The starting design was a nanobody modelled against a RING-type E3 ubiquitin transferase from Passeriformes, with its CDR2 against a target loop and its CDR3 reaching a helix. Every structure and binding outcome here was computed, and nothing was tested experimentally.

Target, possibly a single domain of the protein: MPGRSLTTNSNCPICQDTCEDVASTLPCHHQFCLGCILRWTERNPVCPLCRRTIVTVQFSDHGEDDYLEASITVPEELLDTDCPLSPSISD

Starting nanobody: QVQLVESGGGLVQAGGSLRLSCAASGITVSEYNMAWYRQDPGKQRALVARIRSSGSIKYDDSVKGRFTISRDNAKNTVHLQMNSLKPEDTAVYYCNAVDLYRYEMYWGQGTQVTVSS

In silico complex, binder last:
């Protein structure tokens, strides 16, 4: 049973080279070079391997104690509904 | 529309050779990062060889010296020459292209390579 869908544990499918800074996508948990997947999602927030929408990119803790996250394709204007003057803003 | 069509797979004895071809349409292979991947039953796809638009080539360590990736720009085709084949080379081989303009990844249908001992 494949619990992880990245087909090359040693290589990034985008640049087709060894990952220096590994990042994982959520919810699909595929791995890429951090720079490759961030640039990819700026244009197309869909996983190159499984085509699920990428919501979050988690950075590997290579050289760090913790992982970090970057949110991708989050409807930030909808989250701004906590703002009292903006009842419904998309985009 | 981008299409990648593999051919050249089949059954071969250990020590033999095969040449895989990937005919591309909808892209110009010299301008894209092209690759061959393999997939064993029940396993994840693994990079075998790639050639970048720059001409930079990389091989998985297990195939260095036995496999050669090349491209034929006139025929818009990428090849994988597979020499000194071993039973562990048995897999489905896929052609892959990465589209940095549309941010899409394209795959062919796969071609079976079976190496008998």
């Amino acid at each position: 049973m494949p619990g992880r869908s990245l087909t090359t544990n040693s290589n990034c499918p985008i640049c087709q080279d060894t990952c220096e800074d590994v990042a994982s996508t959520l919810p699909c948990h595929h791995q890429f070079c951090l720079g490759c997947i961030l640039r990819w999602t700026e244009r197309n927030p869909v996983c190159p391997l499984c085509r699920r929408t990428i919501v979050t990119v988690q950075f590997s803790d290579h050289g760090e104690d913790d992982y970090l996250e970057a949110s991708i394709t989050v409807p930030e204007e909808l989250l701004d509904t906590d703002c009292p003057l903006s009842p419904s803003i998309s985009d | 529309q981008v299409q990648l069509v593999e051919s050249g797979g089949g059954l071969v004895q250990a020590g033999g050779s095969l040449r895989l071809s990937c005919a591309a349409s909808g892209i110009t292979v010299s301008e894209y990062n092209m690759a061959w991947y393999r997939q064993d039953p029940g396993k994840q796809r693994a990079l075998v060889a790639r050639i970048r638009s720059s001409g930079s080539i990389k091989y998985d360590d297990s195939v260095k010296g036995r496999f050669t990736i090349s491209r034929d720009n006139a025929k818009n085709t990428v090849h994988l020459q597979m020499n000194s084949l071993k039973p562990e080379d048995t897999a489905v081989y896929y052609c892959n292209a990465v589209d940095l303009y549309r941010y899409e990844m394209y795959w062919g249908q796969g071609t079976q390579v079976t190496v008998s001992s």

Numbering runs sequentially along each chain, not by an antibody scheme. In CDR2, Arg50, Arg52 and Lys58 all formed salt bridges with the target's Asp17. In CDR3, Tyr103 lay against the target's helical Trp40 and Arg43, while Met105 covered target Pro13 and Pro48. The framework contributed Leu47, against target Asn11 and Gln16, and Trp107, against target Leu49. Each step below was compared with the parent, the best design up to that point.

The first step changed Asp99 to Ser in CDR3, and it came out ahead in the prediction. The aspartate had no steady contact and the serine only grazed the target's Trp40, so the contacts offered little explanation. Ser99 was carried forward.

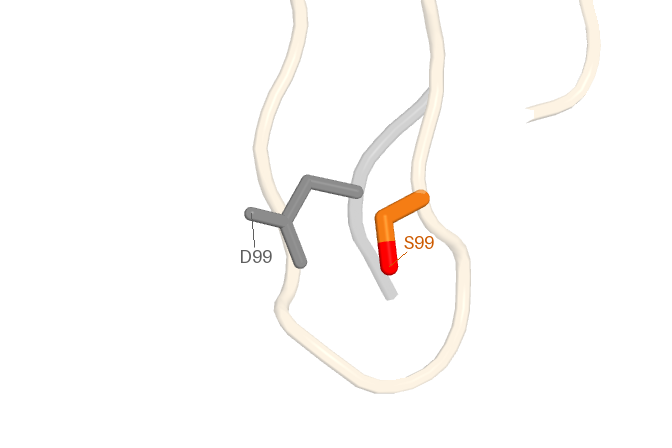
Asp99 to Ser, with the old side chain gray and the new one orange; target residues, blue in the close-ups, are too distant to appear here. Each close-up shows one of several predicted models, with close polar atoms joined by dashes; the text counts only contacts that most of the models share.

Pairing Asn33 to Lys in CDR1 with Tyr103 to Met in CDR3 ranked far lower. Asn33 had brushed the target's Gln16, and Tyr103 had added a backbone hydrogen bond with target Asn44 to its packing on the helix. With both changed, the nanobody could no longer be placed reliably, and the loss could not be assigned to either replacement.

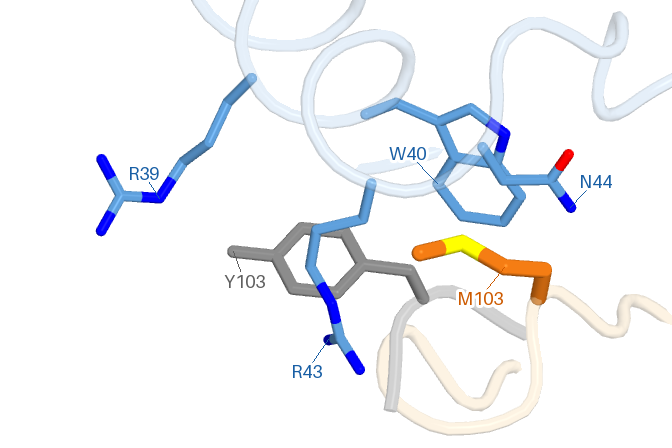
Tyr103 to Met, shown with target Arg39, Trp40, Arg43 and Asn44.

Asn33 to Gly, on its own, scored far below the parent. Again no dependable complex emerged. The asparagine's light touch on target Gln16 seemed too little to account for this, though glycine may also have loosened CDR1.

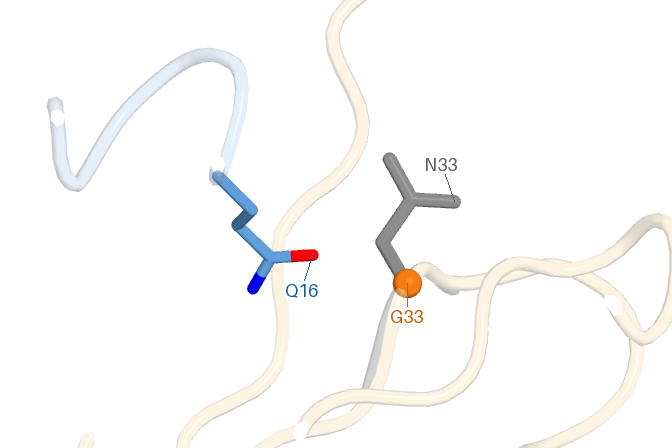
Asn33 to Gly, beside target Gln16.

Changing Tyr103 to Ala was predicted to boost binding greatly. Alanine gave up the packing on target Arg43 but kept the contact with Trp40 and the backbone hydrogen bond to Asn44. Elsewhere, the binder's Tyr37 gained a hydrogen bond to target Gln16, Val98 settled on target Ile14 and Leu100 on target Arg39, while Trp107 left target Leu49. The bulky ring had probably kept CDR3 from seating closely. This design became the parent.

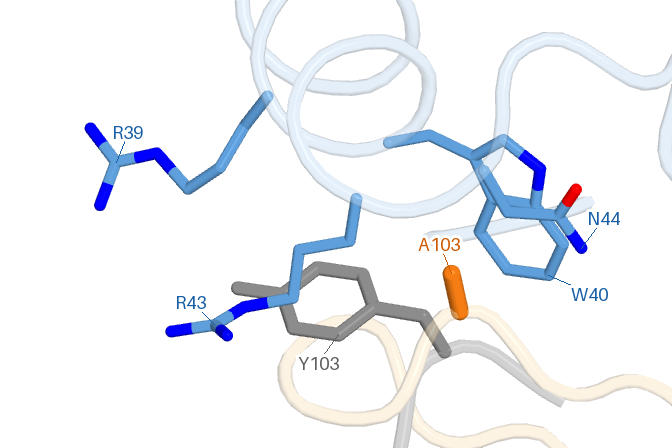
Tyr103 to Ala, with target Arg39, Trp40, Arg43 and Asn44.

Asn33 to Leu proved inferior by the score. Where asparagine had skimmed target Ile14 and Gln16, leucine packed against Cys15 and Gln16, and the binder's Ala35 also closed on Gln16. More contact did not help, perhaps because a hydrocarbon side chain offered the glutamine's amide no polar partner.

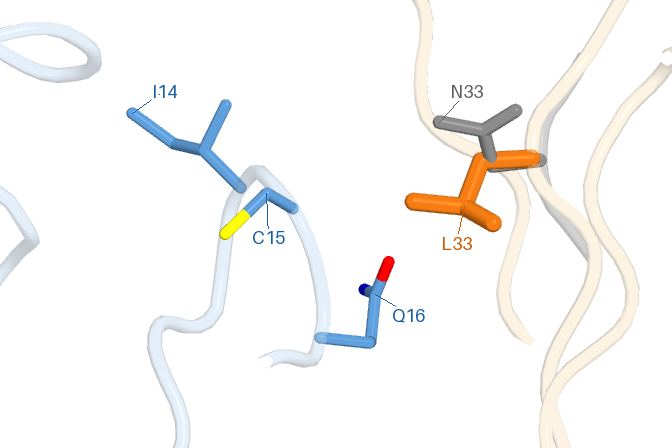
Asn33 to Leu, near target Ile14, Cys15 and Gln16.

The next step, Ala35 to His in CDR1, came out far behind in the prediction. Alanine had only just reached the target's Gln16, and with histidine the model found no convincing arrangement of the two chains. There may have been too little room for an imidazole ring.

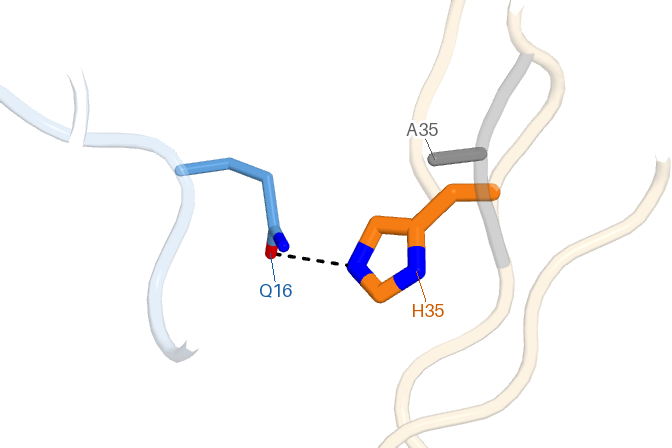
Ala35 to His, beside target Gln16.

Together, Leu100 to Lys and Ala103 to Ser ranked lower than the parent. Leucine had lain across target Ile14, Arg39 and Trp40, whereas lysine kept only Ile14. Serine retained alanine's contacts and added packing on target Arg43 and a hydrogen bond to the Trp40 backbone. A positive charge near Arg39 was a plausible liability, but the two replacements were not separated.

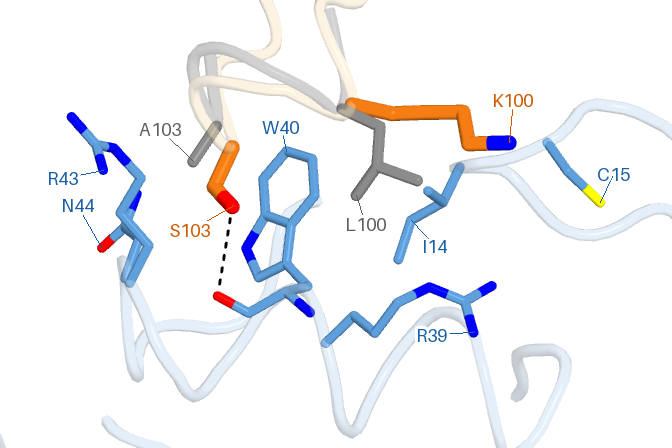
Leu100 to Lys and Ala103 to Ser, with the old binder laid onto the new pose beside target Ile14, Cys15, Arg39, Trp40, Arg43 and Asn44.

Combining Ala35 to Pro with Arg52 to Lys scored above the parent. Proline turned a glancing contact with target Gln16 into real packing. Lysine preserved the salt bridge to target Asp17, though it lost arginine's hydrogen bond to the Cys15 backbone. Gln16 also changed partners, leaving the binder's Tyr37 and Asn96 to hydrogen-bond with Asn33. A snugger fit around the glutamine may have helped, but neither replacement could be credited alone. Both passed into the new parent.

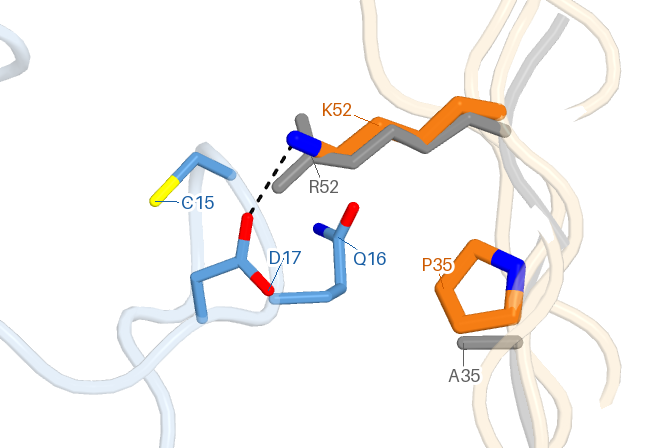
Ala35 to Pro and Arg52 to Lys, with target Cys15, Gln16 and Asp17.

Leu100 to Ile ranked about level with the parent. Leucine by now touched target Ile14, Cys36, Arg39 and Trp40, and its isomer held all of these except Trp40. That contact was apparently dispensable with an aliphatic side chain of the same size. The parent kept its leucine.

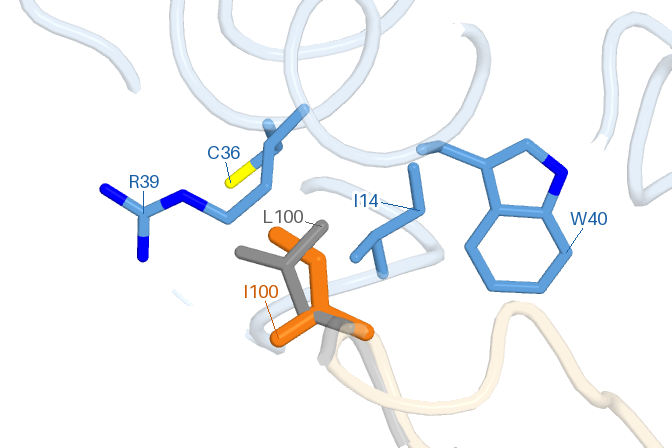
Leu100 to Ile, among target Ile14, Cys36, Arg39 and Trp40.

Replacing Val98 with Pro in CDR3 was predicted to diminish binding sharply. Proline still packed on target Ile14, but the binder lost both the salt bridge from Lys58 to target Asp17 and the backbone hydrogen bond from Ala103 to target Asn44. New contacts, from Asn33 to the target's Cys15 backbone and from Met105 to target Trp40, did not compensate. Proline restricts the backbone and lacks an amide hydrogen, so it may have reshaped the base of CDR3 and shifted the whole fit.

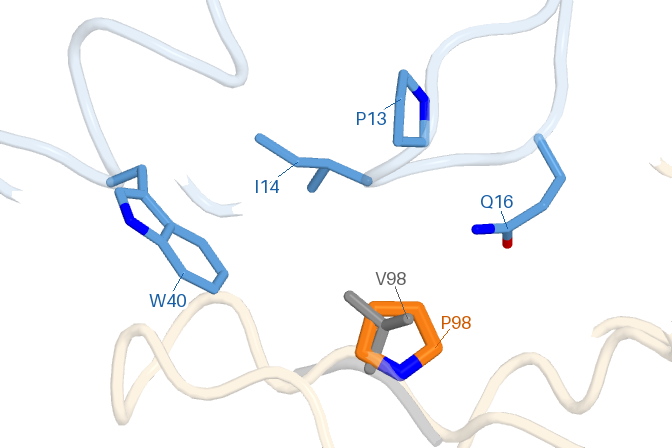
Val98 to Pro, with target Pro13, Ile14, Gln16 and Trp40.

Asn33 to Met was far inferior by the score. Methionine lay against target Cys15 and Gln16, much as leucine had, but gave up the hydrogen bond that asparagine now made to Gln16. Taken with the earlier replacements here, this suggested a preference for a compact, polar amide.

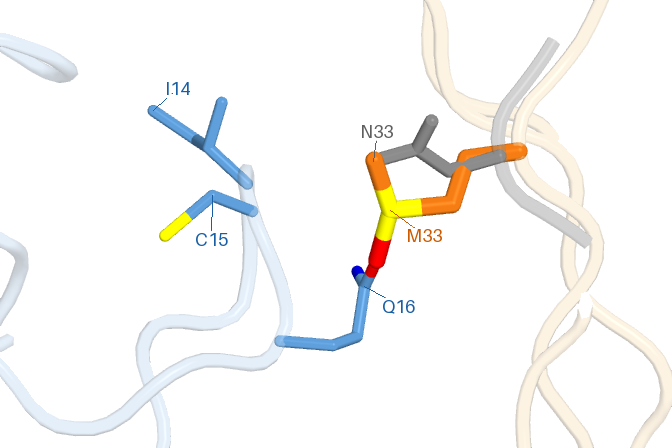
Asn33 to Met, near target Ile14, Cys15 and Gln16.

With Tyr101 to Phe in CDR3, the prediction hardly moved. Tyrosine had packed on target Arg43 and hydrogen-bonded to it through its own backbone, while phenylalanine merely brushed Arg39 and Arg43. Neither the hydroxyl nor those closer contacts seemed to count for much, and the parent stood.

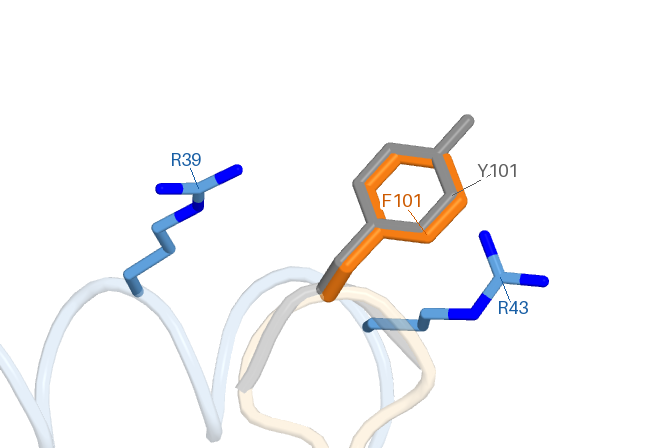
Tyr101 to Phe, with target Arg39 and Arg43.

A step joining Pro35 to His with Glu104 to Gly ranked far lower. Proline had sat against target Gln16 and the CDR3 glutamate had grazed target Trp40, but the variant had no trustworthy docked position. Histidine at 35 had done the same alone in an earlier parent, making it the likelier cause, although the glycine may have contributed.

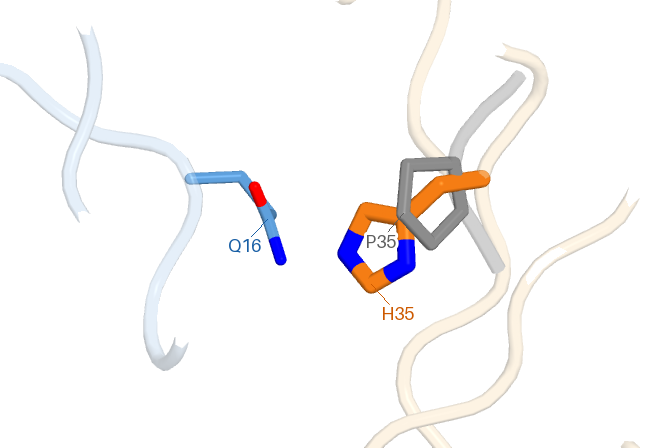
Pro35 to His, beside target Gln16.

Tyr101 to His scored much the same as the parent. The smaller, more polar ring kept only a faint contact with target Arg43, in place of the packing and backbone hydrogen bond. The position again looked tolerant, and the replacement was not adopted.

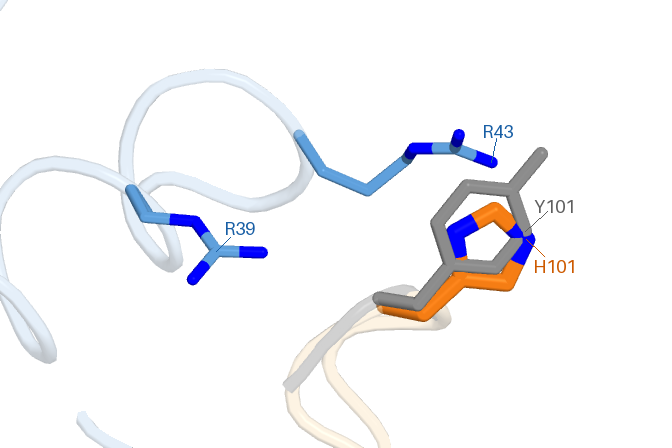
Tyr101 to His, with target Arg39 and Arg43.

Leu100 to Phe came out behind in the prediction. The ring packed on target Ile14, Cys36 and Arg39 and missed Trp40. Isoleucine had shown the same pattern without penalty, so the lost contact did not explain the result. More likely, the large, flat ring fitted poorly between the target's loop and helix.

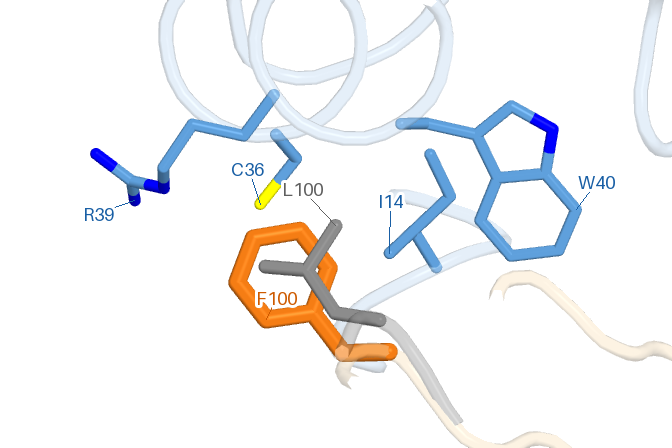
Leu100 to Phe, among target Ile14, Cys36, Arg39 and Trp40.

Leu100 to Phe combined with Ala103 to Pro also scored below the parent. Phenylalanine again missed target Trp40. Proline packed on target Trp40, Arg43 and Asn44 but lost the backbone hydrogen bond to Asn44, as might be expected without an amide hydrogen. The binder's Arg50 gained a hydrogen bond to the target's Gln16 backbone. Since phenylalanine alone had already cost ground, proline's own effect remained unclear.

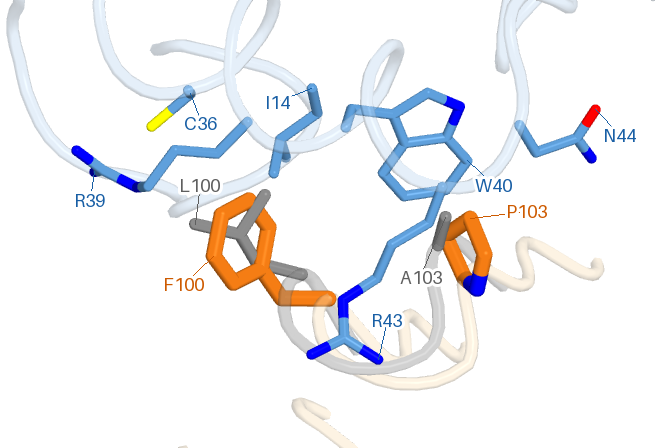
Leu100 to Phe and Ala103 to Pro, with target Ile14, Cys36, Arg39, Trp40, Arg43 and Asn44.

Tyr101 to Ser left predicted binding essentially unchanged. Serine only skimmed target Arg39 and Arg43, while the binder's neighboring Arg102 took over the backbone hydrogen bond to Arg43. Even the ring appeared unnecessary, but with nothing gained, tyrosine stayed.

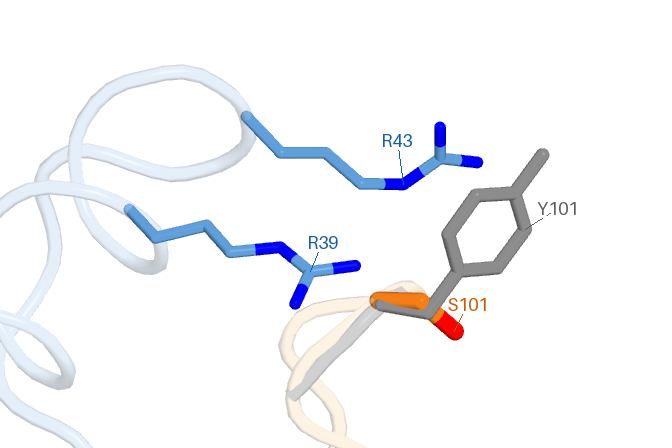
Tyr101 to Ser, with target Arg39 and Arg43.

Tyr101 to Met together with Glu104 to Leu came out roughly even with the parent. Methionine traded tyrosine's closer contacts for a light touch on target Arg43, and leucine grazed target Trp40 just as glutamate had. Both side chains probably lay at the margin of the interface, and neither was kept.

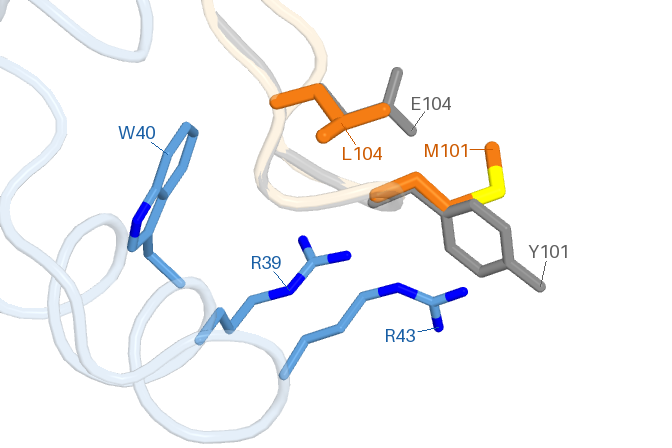
Tyr101 to Met and Glu104 to Leu, with target Arg39, Trp40 and Arg43.

The best design overall carried Ala35 to Pro, Arg52 to Lys, Asp99 to Ser and Tyr103 to Ala. It ranked far higher than the start, and its interface was confidently predicted. In that model, framework Gln44 also packed on target Arg4 and hydrogen-bonded to the Ser5 backbone, and Lys58 hydrogen-bonded to target Asn11.

Final nanobody: QVQLVESGGGLVQAGGSLRLSCAASGITVSEYNMPWYRQDPGKQRALVARIKSSGSIKYDDSVKGRFTISRDNAKNTVHLQMNSLKPEDTAVYYCNAVSLYRAEMYWGQGTQVTVSS

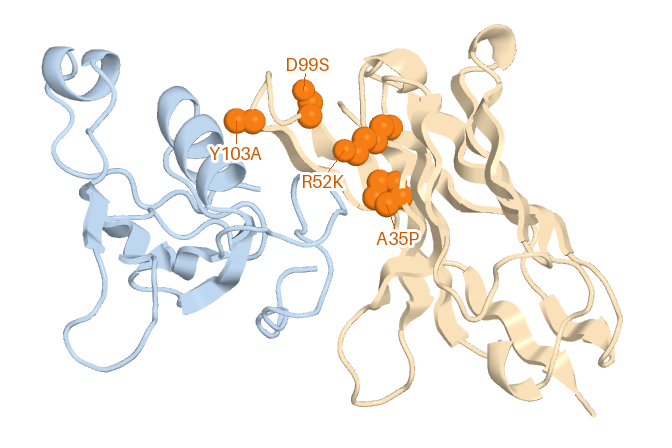
The whole final complex, with the target pale blue, the binder pale orange and the side chains that differ from the start as orange spheres.

Against this target, the predictions favored a binder that held the loop around Gln16 and Asp17 while seating CDR3 close to the helix. Target Asp17 was met by positive side chains at binder positions 50, 52 and 58. Target Gln16 was best served by the amide of Asn33 and a compact residue at 35, with Leu47 and Arg50 packing alongside. In CDR3, the favored arrangement put Val98 on target Ile14, leucine or isoleucine at 100 between that residue and the helix, and Met105 over target Pro13 and Pro48. Position 103 did best with a small alanine against target Trp40, its backbone free to hydrogen-bond to Asn44. Serine was preferred to aspartate at 99, and position 101 accepted everything tried. The choices to avoid, by these predictions, were glycine or hydrophobic side chains at 33, histidine at 35, proline at 98, and a bulky aromatic ring at 100 or 103.